Designing a minibinder against a Eubacteriales Hpt domain-containing protein

Our target is an Hpt domain-containing protein from Eubacteriales, possibly just one domain of it. The site we are looking at is mostly helical, with aromatic and other hydrophobic side chains among arginines and a lysine, and a tyrosine on a loop.

Here is the target: MSLYKFYRAIDGDFEAACRRFYNENMLQKFLIRFLDEPCCAELNDALGRHDRDAAIKAVHTLTGQARSFGFIRLEKKSAALLQALRGNRDEEITELRYEVTAEYIGIVQAIRSLASELGIFM

And here is the starting binder, 81 residues long: MITEEEAKELIDSLSNEELDEVIDKLDEIEETEEGQEYKERYDEAYDEFEKDPDYEEALSSALLLFIGFAVALFIRRRRSQ

The predicted pose of the binder on its target:
């Protein structure tokens, strides 16, 4: 089962995601749509510009998406980054930015592998 | 506003290819006046779910209604063409 393997690969909560997105078929469609979400790029752009308010907004959105999809590790890391931004803790922001980005890239690559297994050519 | 039962019937009436089209057009559907009402309801449910995981059913219901509306609009627009 491709979705089950995907969630195991990212250590995510498959059952919760299925409940939130109606069924497996709809969850799969929304996972593919997640590839087009701009919030991680917006976060990194805001951080590069030193725009703390924009970074808070982007990482808050990313945290919510991660929670909805059951991306447990991404949710934890992005929520921590949000708190570090609110507290203006620069060393934590730098470290967590890399952790969030790495987790996000891993999820994106896993979604692309899922899409390939399902015959969805991207 | 449609009911959950109506939303389920609408979603289940489409092929996977048709559902893919609906999902691809969600941003456009959000721009409509009716679509914004469903999006606001989803955003409210989402905010409550962030605060309290017990609001999962409210979030799931709001998403179901939004997708159901998107399907209804998709069908309506195809009839107009």
């Amino acid at each position: 089962m491709s979705l089950y393997k995907f969630y195991r690969a990212i250590d995510g909560d498959f059952e919760a995601a299925c409940r939130r997105f109606y069924n497996e078929n709809m969850l799969q469609k929304f996972l593919i749509r997640f590839l087009d979400e701009p919030c991680c790029a917006e976060l990194n752009d805001a951080l590069g510009r030193h725009d703390r308010d924009a970074a808070i907004k982007a990482v808050h959105t990313l945290t919510g998406q991660a929670r909805s999809f059951g991306f447990i590790r991404l949710e934890k890391k992005s929520a921590a980054l949000l708190q570090a931004l609110r507290g203006n803790r620069d060393e934590e922001i730098t470290e967590l930015r890399y952790e969030v980005t790495a987790e996000y890239i891993g999820i994106v690559q896993a979604i692309r592998s899922l899409a390939s297994e399902l015959g969805i050519f991207m | 506003m449609i009911t959950e039962e109506e939303a389920k019937e609408l979603i289940d009436s489409l092929s996977n290819e048709e559902l893919d089209e609906v999902i691809d057009k969600l941003d456009e559907i959000e721009e409509t006046e009716e679509g914004q009402e469903y999006k606001e309801r989803y955003d409210e449910a989402y905010d409550e779910f962030e605060k309290d995981p017990d609001y999962e059913e409210a979030l799931s219901s709001a998403l179901l209604l939004f997708i159901g509306f998107a399907v209804a609009l998709f069908i309506r627009r195809r009839r107009s063409q």

Nobody has measured binding here; every structure and outcome you will meet is a computed prediction. Each mutant is made from the best design so far, which I call the reference, and is compared with it. Replacements are always in the binder.

1. We begin with N16Y, in helix 2, where Asn16 hydrogen-bonds to the target's Asn25 and Lys29. When binding is computed for N16Y, the replacement hurts, and we keep the starting design. The model cannot place this mutant with confidence, so we can only suspect that tyrosine fits this polar spot poorly.

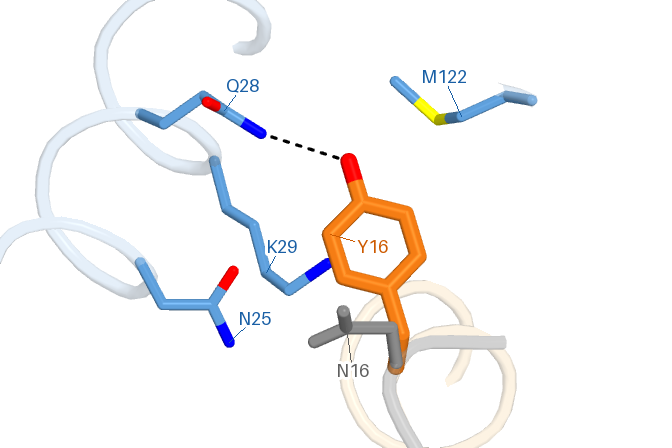
N16Y beside the target's Asn25, Gln28 and Lys29, with the old side chain gray, the new one orange and target residues blue. The close-ups each come from a single predicted structure, whose polar contacts are dashed; the discussion ignores those that don't recur across predictions.

2. Next is D12N+L63Q. Asp12, in helix 1, hydrogen-bonds to the target's Tyr22, and Leu63, in helix 4, rests against its Phe21. This mutant is predicted to engage the target less strongly than the reference, and is dropped. No reliable complex emerges. A polar glutamine facing an aromatic ring may be costly, but either replacement could be responsible.

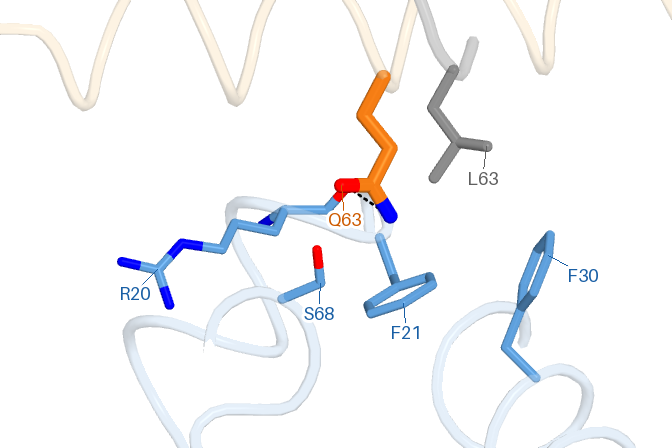
L63Q with the target's Arg20, Phe21, Phe30 and Ser68.

3. D20N takes the charge off Asp20, which forms a salt bridge from helix 2 to the target's Lys29. The mutant is no different in predicted binding, so the reference stands. Asn20 hydrogen-bonds to the same lysine, while the binder's Asn16 loses its backbone hydrogen bond there. The charge appears dispensable.

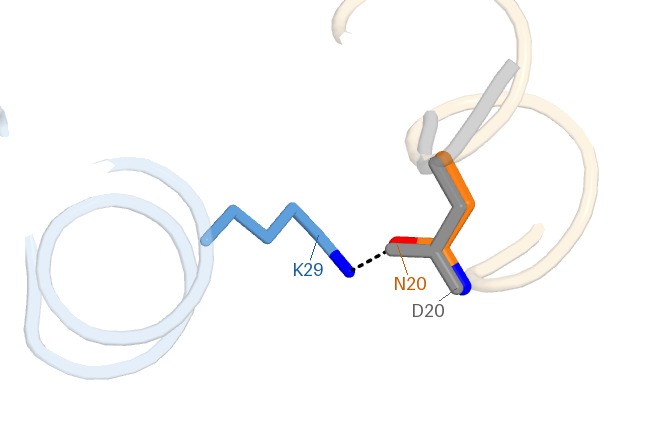
D20N facing the target's Lys29.

4. I23V shortens Ile23 in helix 2, which lies against the target's Met26, Lys29 and Phe30 and has a backbone hydrogen bond with its Arg33. Once I23V is made, we expect about as tight a grip as before, and the reference stays. Valine touches the target's Lys29 and Arg33 and keeps the backbone bond, perhaps offsetting the packing it gives up.

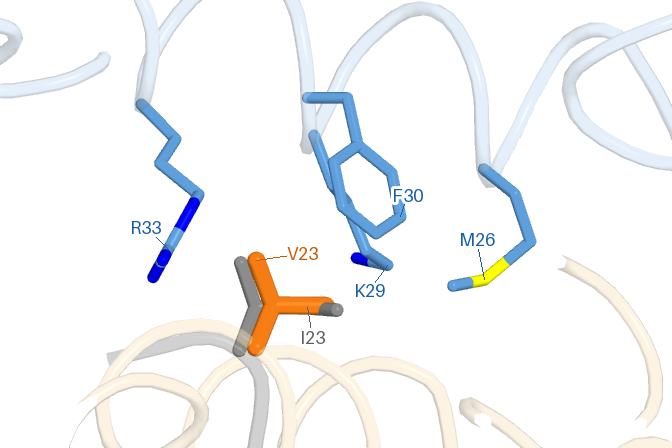
I23V among the target's Met26, Lys29, Phe30 and Arg33.

5. Now take Y46K+S60V. Tyr46, in helix 3, leans on the target's Gly64 and hydrogen-bonds to the backbone there and at Gln65. Ser60, in helix 4, hydrogen-bonds to the backbone of the target's Arg19. Per the model, the pair probably enhances recognition greatly, and this becomes our reference. Lys46 only grazes the target's Ser68, but Val60 and the neighbouring Leu59 now settle against its Arg20. The binder's Leu63 reaches the target's Phe30, while the binder's Ile11 leaves the target's Tyr22. Closer packing along helix 4 may explain the gain, though neither replacement is tested alone.

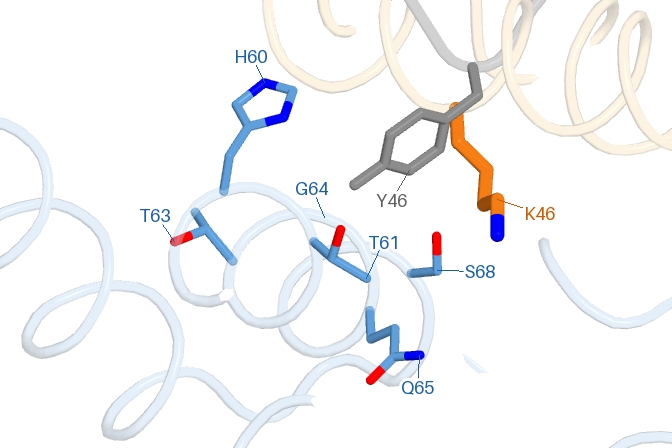
Y46K near the target's Gly64, Gln65 and Ser68.

6. D12W+E56Y exchanges two acids for aromatics. Asp12 now just brushes the target's Tyr22, and Glu56, in helix 4, forms salt bridges with its Arg19 and Arg20. Evaluated in the model, the pair hurts binding badly, and we set it aside. The placement is too uncertain to read; added bulk or lost negative charge could be at fault.

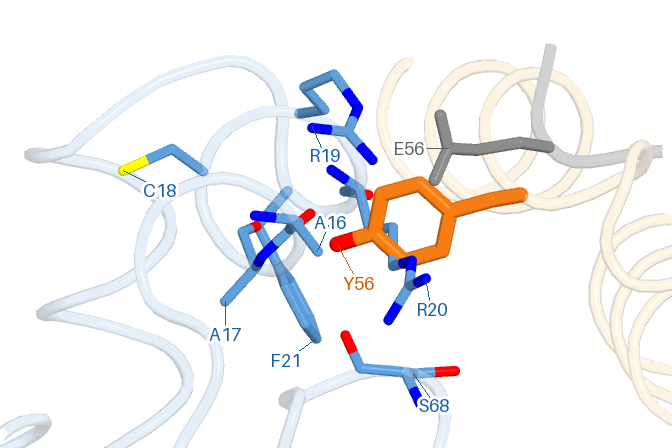
E56Y, laid onto the earlier design's pose, near the target's Arg19, Arg20 and Phe21.

7. D12L changes only Asp12, with its light touch on the target's Tyr22. This mutant is predicted to engage the target far less strongly than the reference, which we keep. There is no dependable structure, and so faint an original contact does not explain so large a loss.

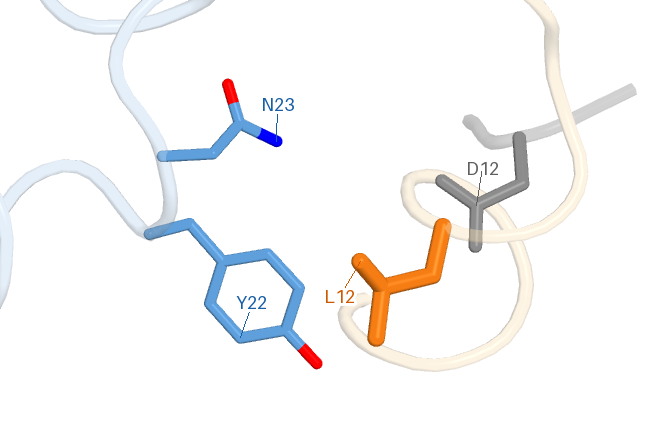
D12L beside the target's Tyr22 and Asn23.

8. I11V trims Ile11 in helix 1, which at this point rests on the target's Met26. The mutant is a stronger predicted binder than the reference, and takes its place. Val11 lies against the target's Tyr22 instead. The smaller side chain plausibly lets helix 1 sit more comfortably beside that loop.

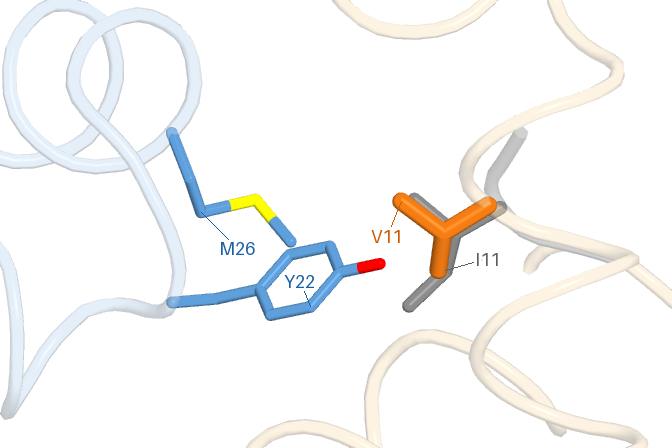
I11V with the target's Tyr22 and Met26.

9. E30F replaces Glu30, in helix 2, which scarcely reaches the target's Arg33. Once it is made, the binder is expected to grip far more loosely, so Glu30 stays. Phenylalanine makes equally little contact, and the binder's Glu50 stops packing against the target's His60. Those contacts explain little, though losing an acid near a basic surface may matter.

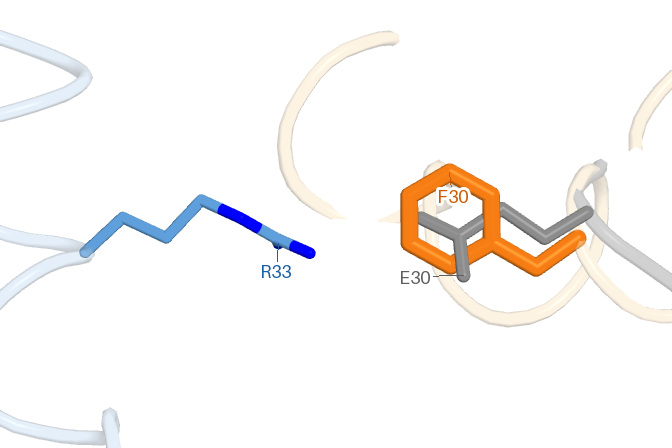
E30F near the target's Arg33.

10. K8E reverses the charge of Lys8, in helix 1, which lies against the target's Tyr22. Per the model, this probably impairs recognition severely, and the reference holds. We get no trustworthy arrangement to inspect. A lysine can offer an aromatic ring both a long hydrocarbon chain and a positive charge, and glutamate may be a poor substitute.

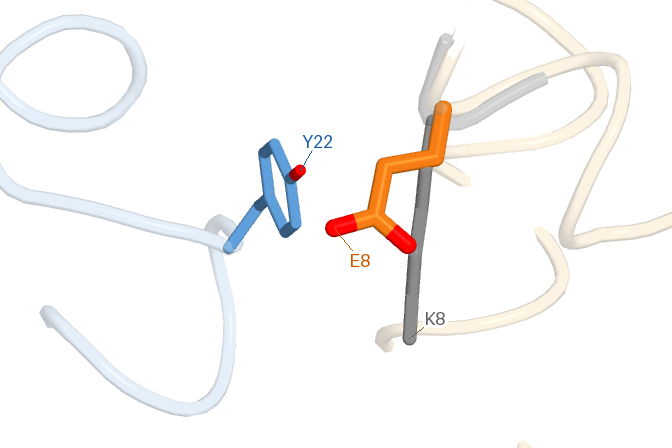
K8E, laid onto the earlier design's pose, beside the target's Tyr22.

11. K8L+L59M alters that same lysine on the target's Tyr22, together with Leu59, which meets the target's Arg20 from helix 4. When binding is computed, the pair does a great deal of harm, and is not kept. Again the complex is uncertain. This fits a preference for lysine at position 8, but methionine may share the blame.

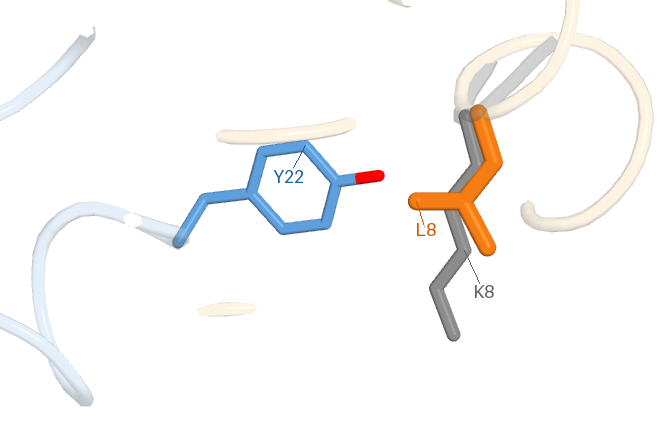
K8L, superimposed on the earlier design's pose, with the target's Tyr22.

12. E56K reverses the charge of Glu56, the salt-bridge partner of the target's Arg19 and Arg20. The modelled mutant engages the target far less strongly than the reference, so we retain glutamate. Although the model settles on no clear placement, repulsion between lysine and those arginines is a reasonable inference.

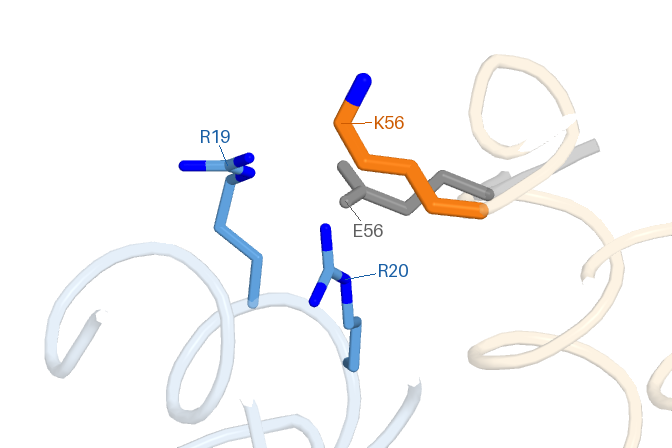
E56K, laid onto the earlier design's pose, facing the target's Arg19 and Arg20.

13. I23V+L26D takes us back to helix 2, where Ile23 packs against the target's Lys29 and Phe30, and Leu26 against its Phe30 and Arg33. This mutant is a weaker predicted binder, and the reference remains. Val23 keeps its partners, while Asp26 forms a salt bridge with the target's Arg33 but leaves its Phe30. The binder's Asp12 also loses a hydrogen bond to the target's Tyr22. Since I23V alone was neutral in an earlier background, I suspect the lost leucine packing.

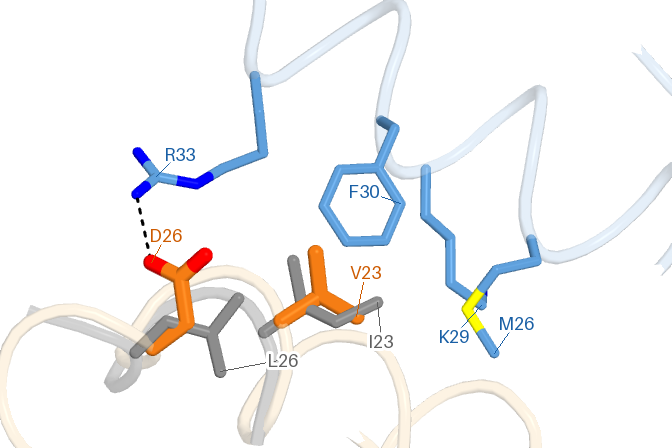
I23V+L26D with the target's Met26, Lys29, Phe30 and Arg33.

14. Consider E50K+I67Y. Glu50, in helix 3, touches and hydrogen-bonds to the target's His60 and has a backbone hydrogen bond with its Arg67. Ile67, in helix 4, sits on the target's Met26 and Phe30. With both replaced, we expect a much looser grip and keep the reference. No convincing complex appears. Lysine might be repelled by the arginine, or tyrosine might crowd the hydrophobic patch.

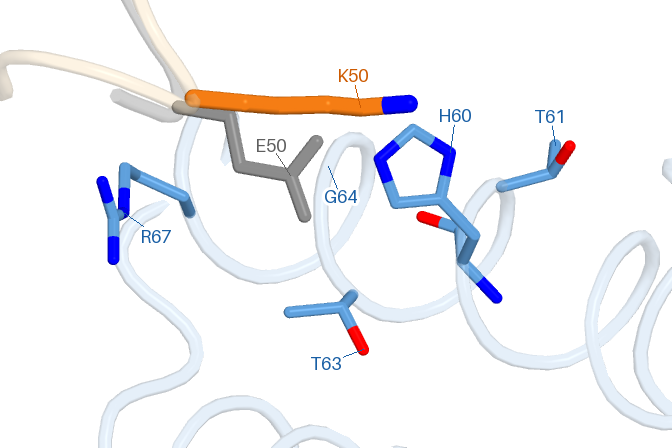
E50K, laid onto the earlier design's pose, near the target's His60, Gly64 and Arg67.

15. L64E puts an acid in place of Leu64, which contacts the target's Tyr22 from helix 4. According to the model, it probably impairs recognition greatly, so leucine stays. Glu64 still meets that tyrosine, adds a backbone hydrogen bond with it, and touches the target's Arg20. The cost of partly burying a charge may outweigh these additions.

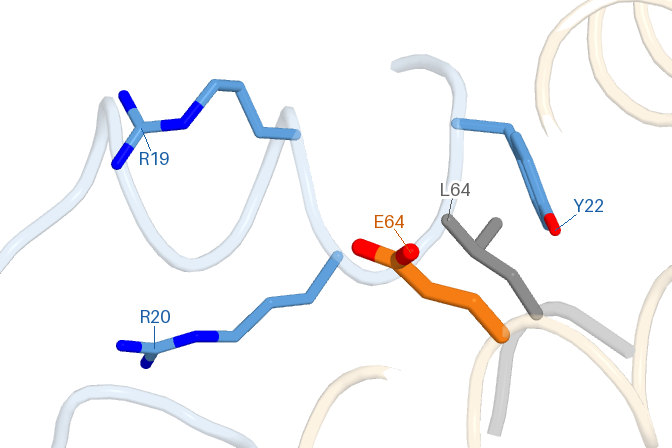
L64E, with the old binder laid onto the new pose, beside the target's Arg19, Arg20 and Tyr22.

16. E50L+L63F replaces Glu50, by the target's His60 and Arg67, and Leu63, on its Phe21 and Phe30. Evaluated in the model, the pair helps binding greatly, and gives us a new reference. Leu50 leaves the histidine to lie along the target's Thr63, Gly64 and Arg67, keeping the backbone hydrogen bond. Phe63 retains both aromatic partners and adds the target's Met26. Fuller nonpolar packing is the likely reason, but we cannot divide the credit.

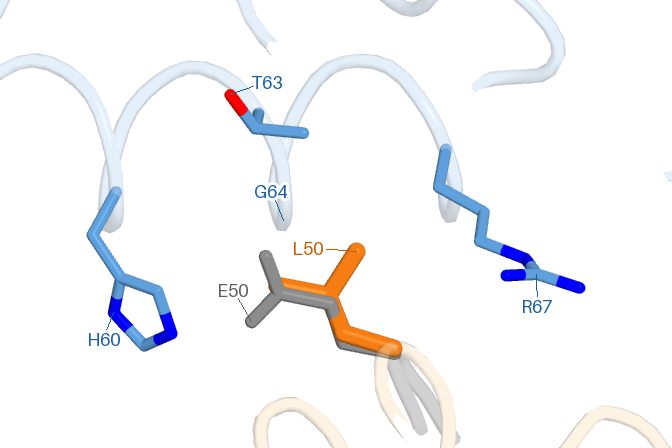
E50L among the target's His60, Thr63, Gly64 and Arg67.

17. D20W puts a large ring where Asp20 pairs with the target's Lys29. The mutant is predicted to engage the target about as strongly as the reference, and is not adopted. Trp20 spreads over the target's Lys29, Ile32 and Ile120. Taken with D20N, this suggests a tolerant position where quite different contacts serve about equally.

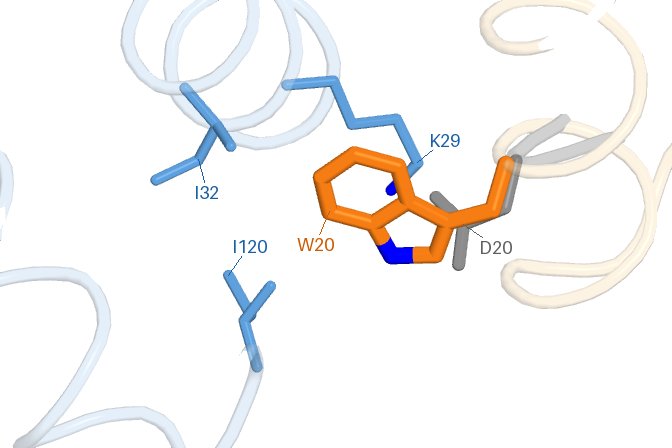
D20W with the target's Lys29, Ile32 and Ile120.

18. V11L+F49L changes Val11, on the target's Tyr22, and Phe49, which rests against the target's Arg20 and Arg67 from helix 3. This mutant is a far weaker predicted binder than the reference, and we discard it. Leu11 still touches the tyrosine, but Leu49 holds only the target's Arg67. The binder's Leu50 loses its backbone bond to that arginine, and the binder's Leu19 leaves the target's Met26. A ring spanning both arginines may be important, although extra bulk at position 11 could also hurt.

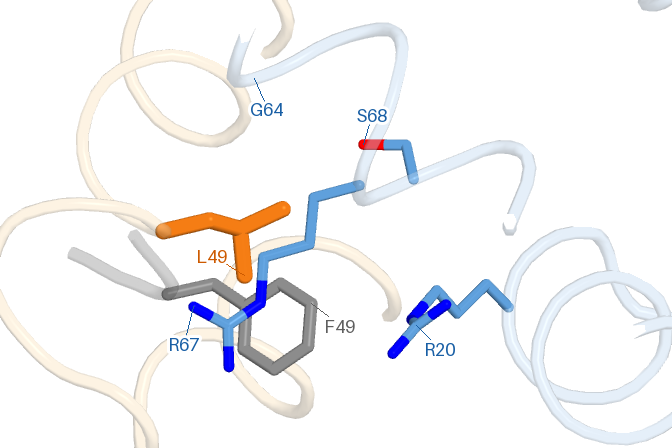
F49L near the target's Arg20, Gly64, Arg67 and Ser68.

19. N16H+E56A replaces Asn16, hydrogen-bonded to the target's Asn25 and Lys29, and Glu56, paired with its Arg19 and Arg20. Per the model, this probably leaves recognition intact, and the reference is unchanged. The binder shifts: Ala56 makes hardly any contact, His16 adds a hydrogen bond to the target's Glu24, and the binder's Asp12 gains one to the target's Asn23. Nearby packing rearranges too. The new bonds may compensate for the salt bridges, or removing this charge may simply cost less than reversing it.

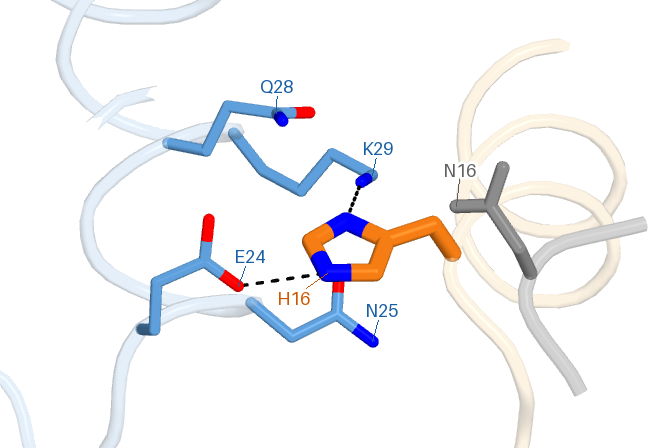
N16H, with the old binder laid onto the new pose, beside the target's Glu24, Asn25 and Lys29.

The best design overall is therefore mutant 16, carrying I11V+Y46K+E50L+S60V+L63F. It is predicted to bind far better than the start, and its interface is modelled with confidence.

Here is its sequence: MITEEEAKELVDSLSNEELDEVIDKLDEIEETEEGQEYKERYDEAKDEFLKDPDYEEALVSAFLLFIGFAVALFIRRRRSQ

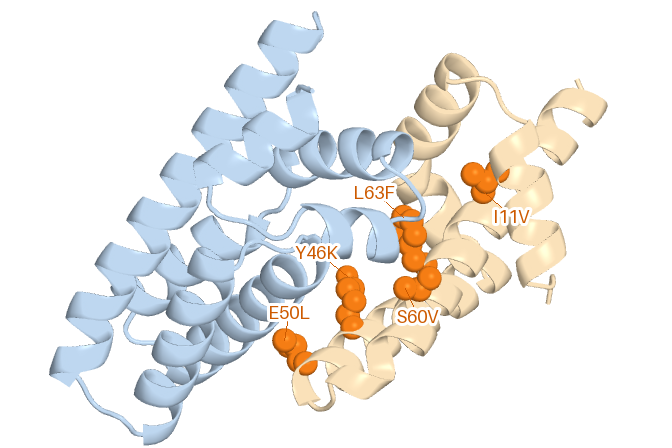
The whole final complex, with the target pale blue, the binder pale orange and side chains that differ from the start as orange spheres.

So what does this target want? The predictions favor a hydrophobic face over its Phe21, Met26 and Phe30, supplied by the binder's Leu19, Ile23, Leu26, Phe63 and Ile67. They also favor treating its Arg19, Arg20 and Arg67 as packing surfaces, covered by the binder's aromatic Phe49 and aliphatic Leu50, Leu59 and Val60. Remember that Val60 arrives with Lys46, and Leu50 with Phe63, so the evidence supports them as pairs. Around the target's Tyr22, the preferred binder residues are a long, basic Lys8, a small Val11, a hydrogen-bonding Asp12 and a nonpolar Leu64.

Binder position 20 looks permissive, while glutamate is favored over phenylalanine at 30 and over lysine at 56. The predictions argue against acids at 8, 64 and probably 26, and against hydrophobic side chains at 12. Overall, they favor keeping the nonpolar contacts filled, even where a charged replacement offers a new salt bridge or hydrogen bond.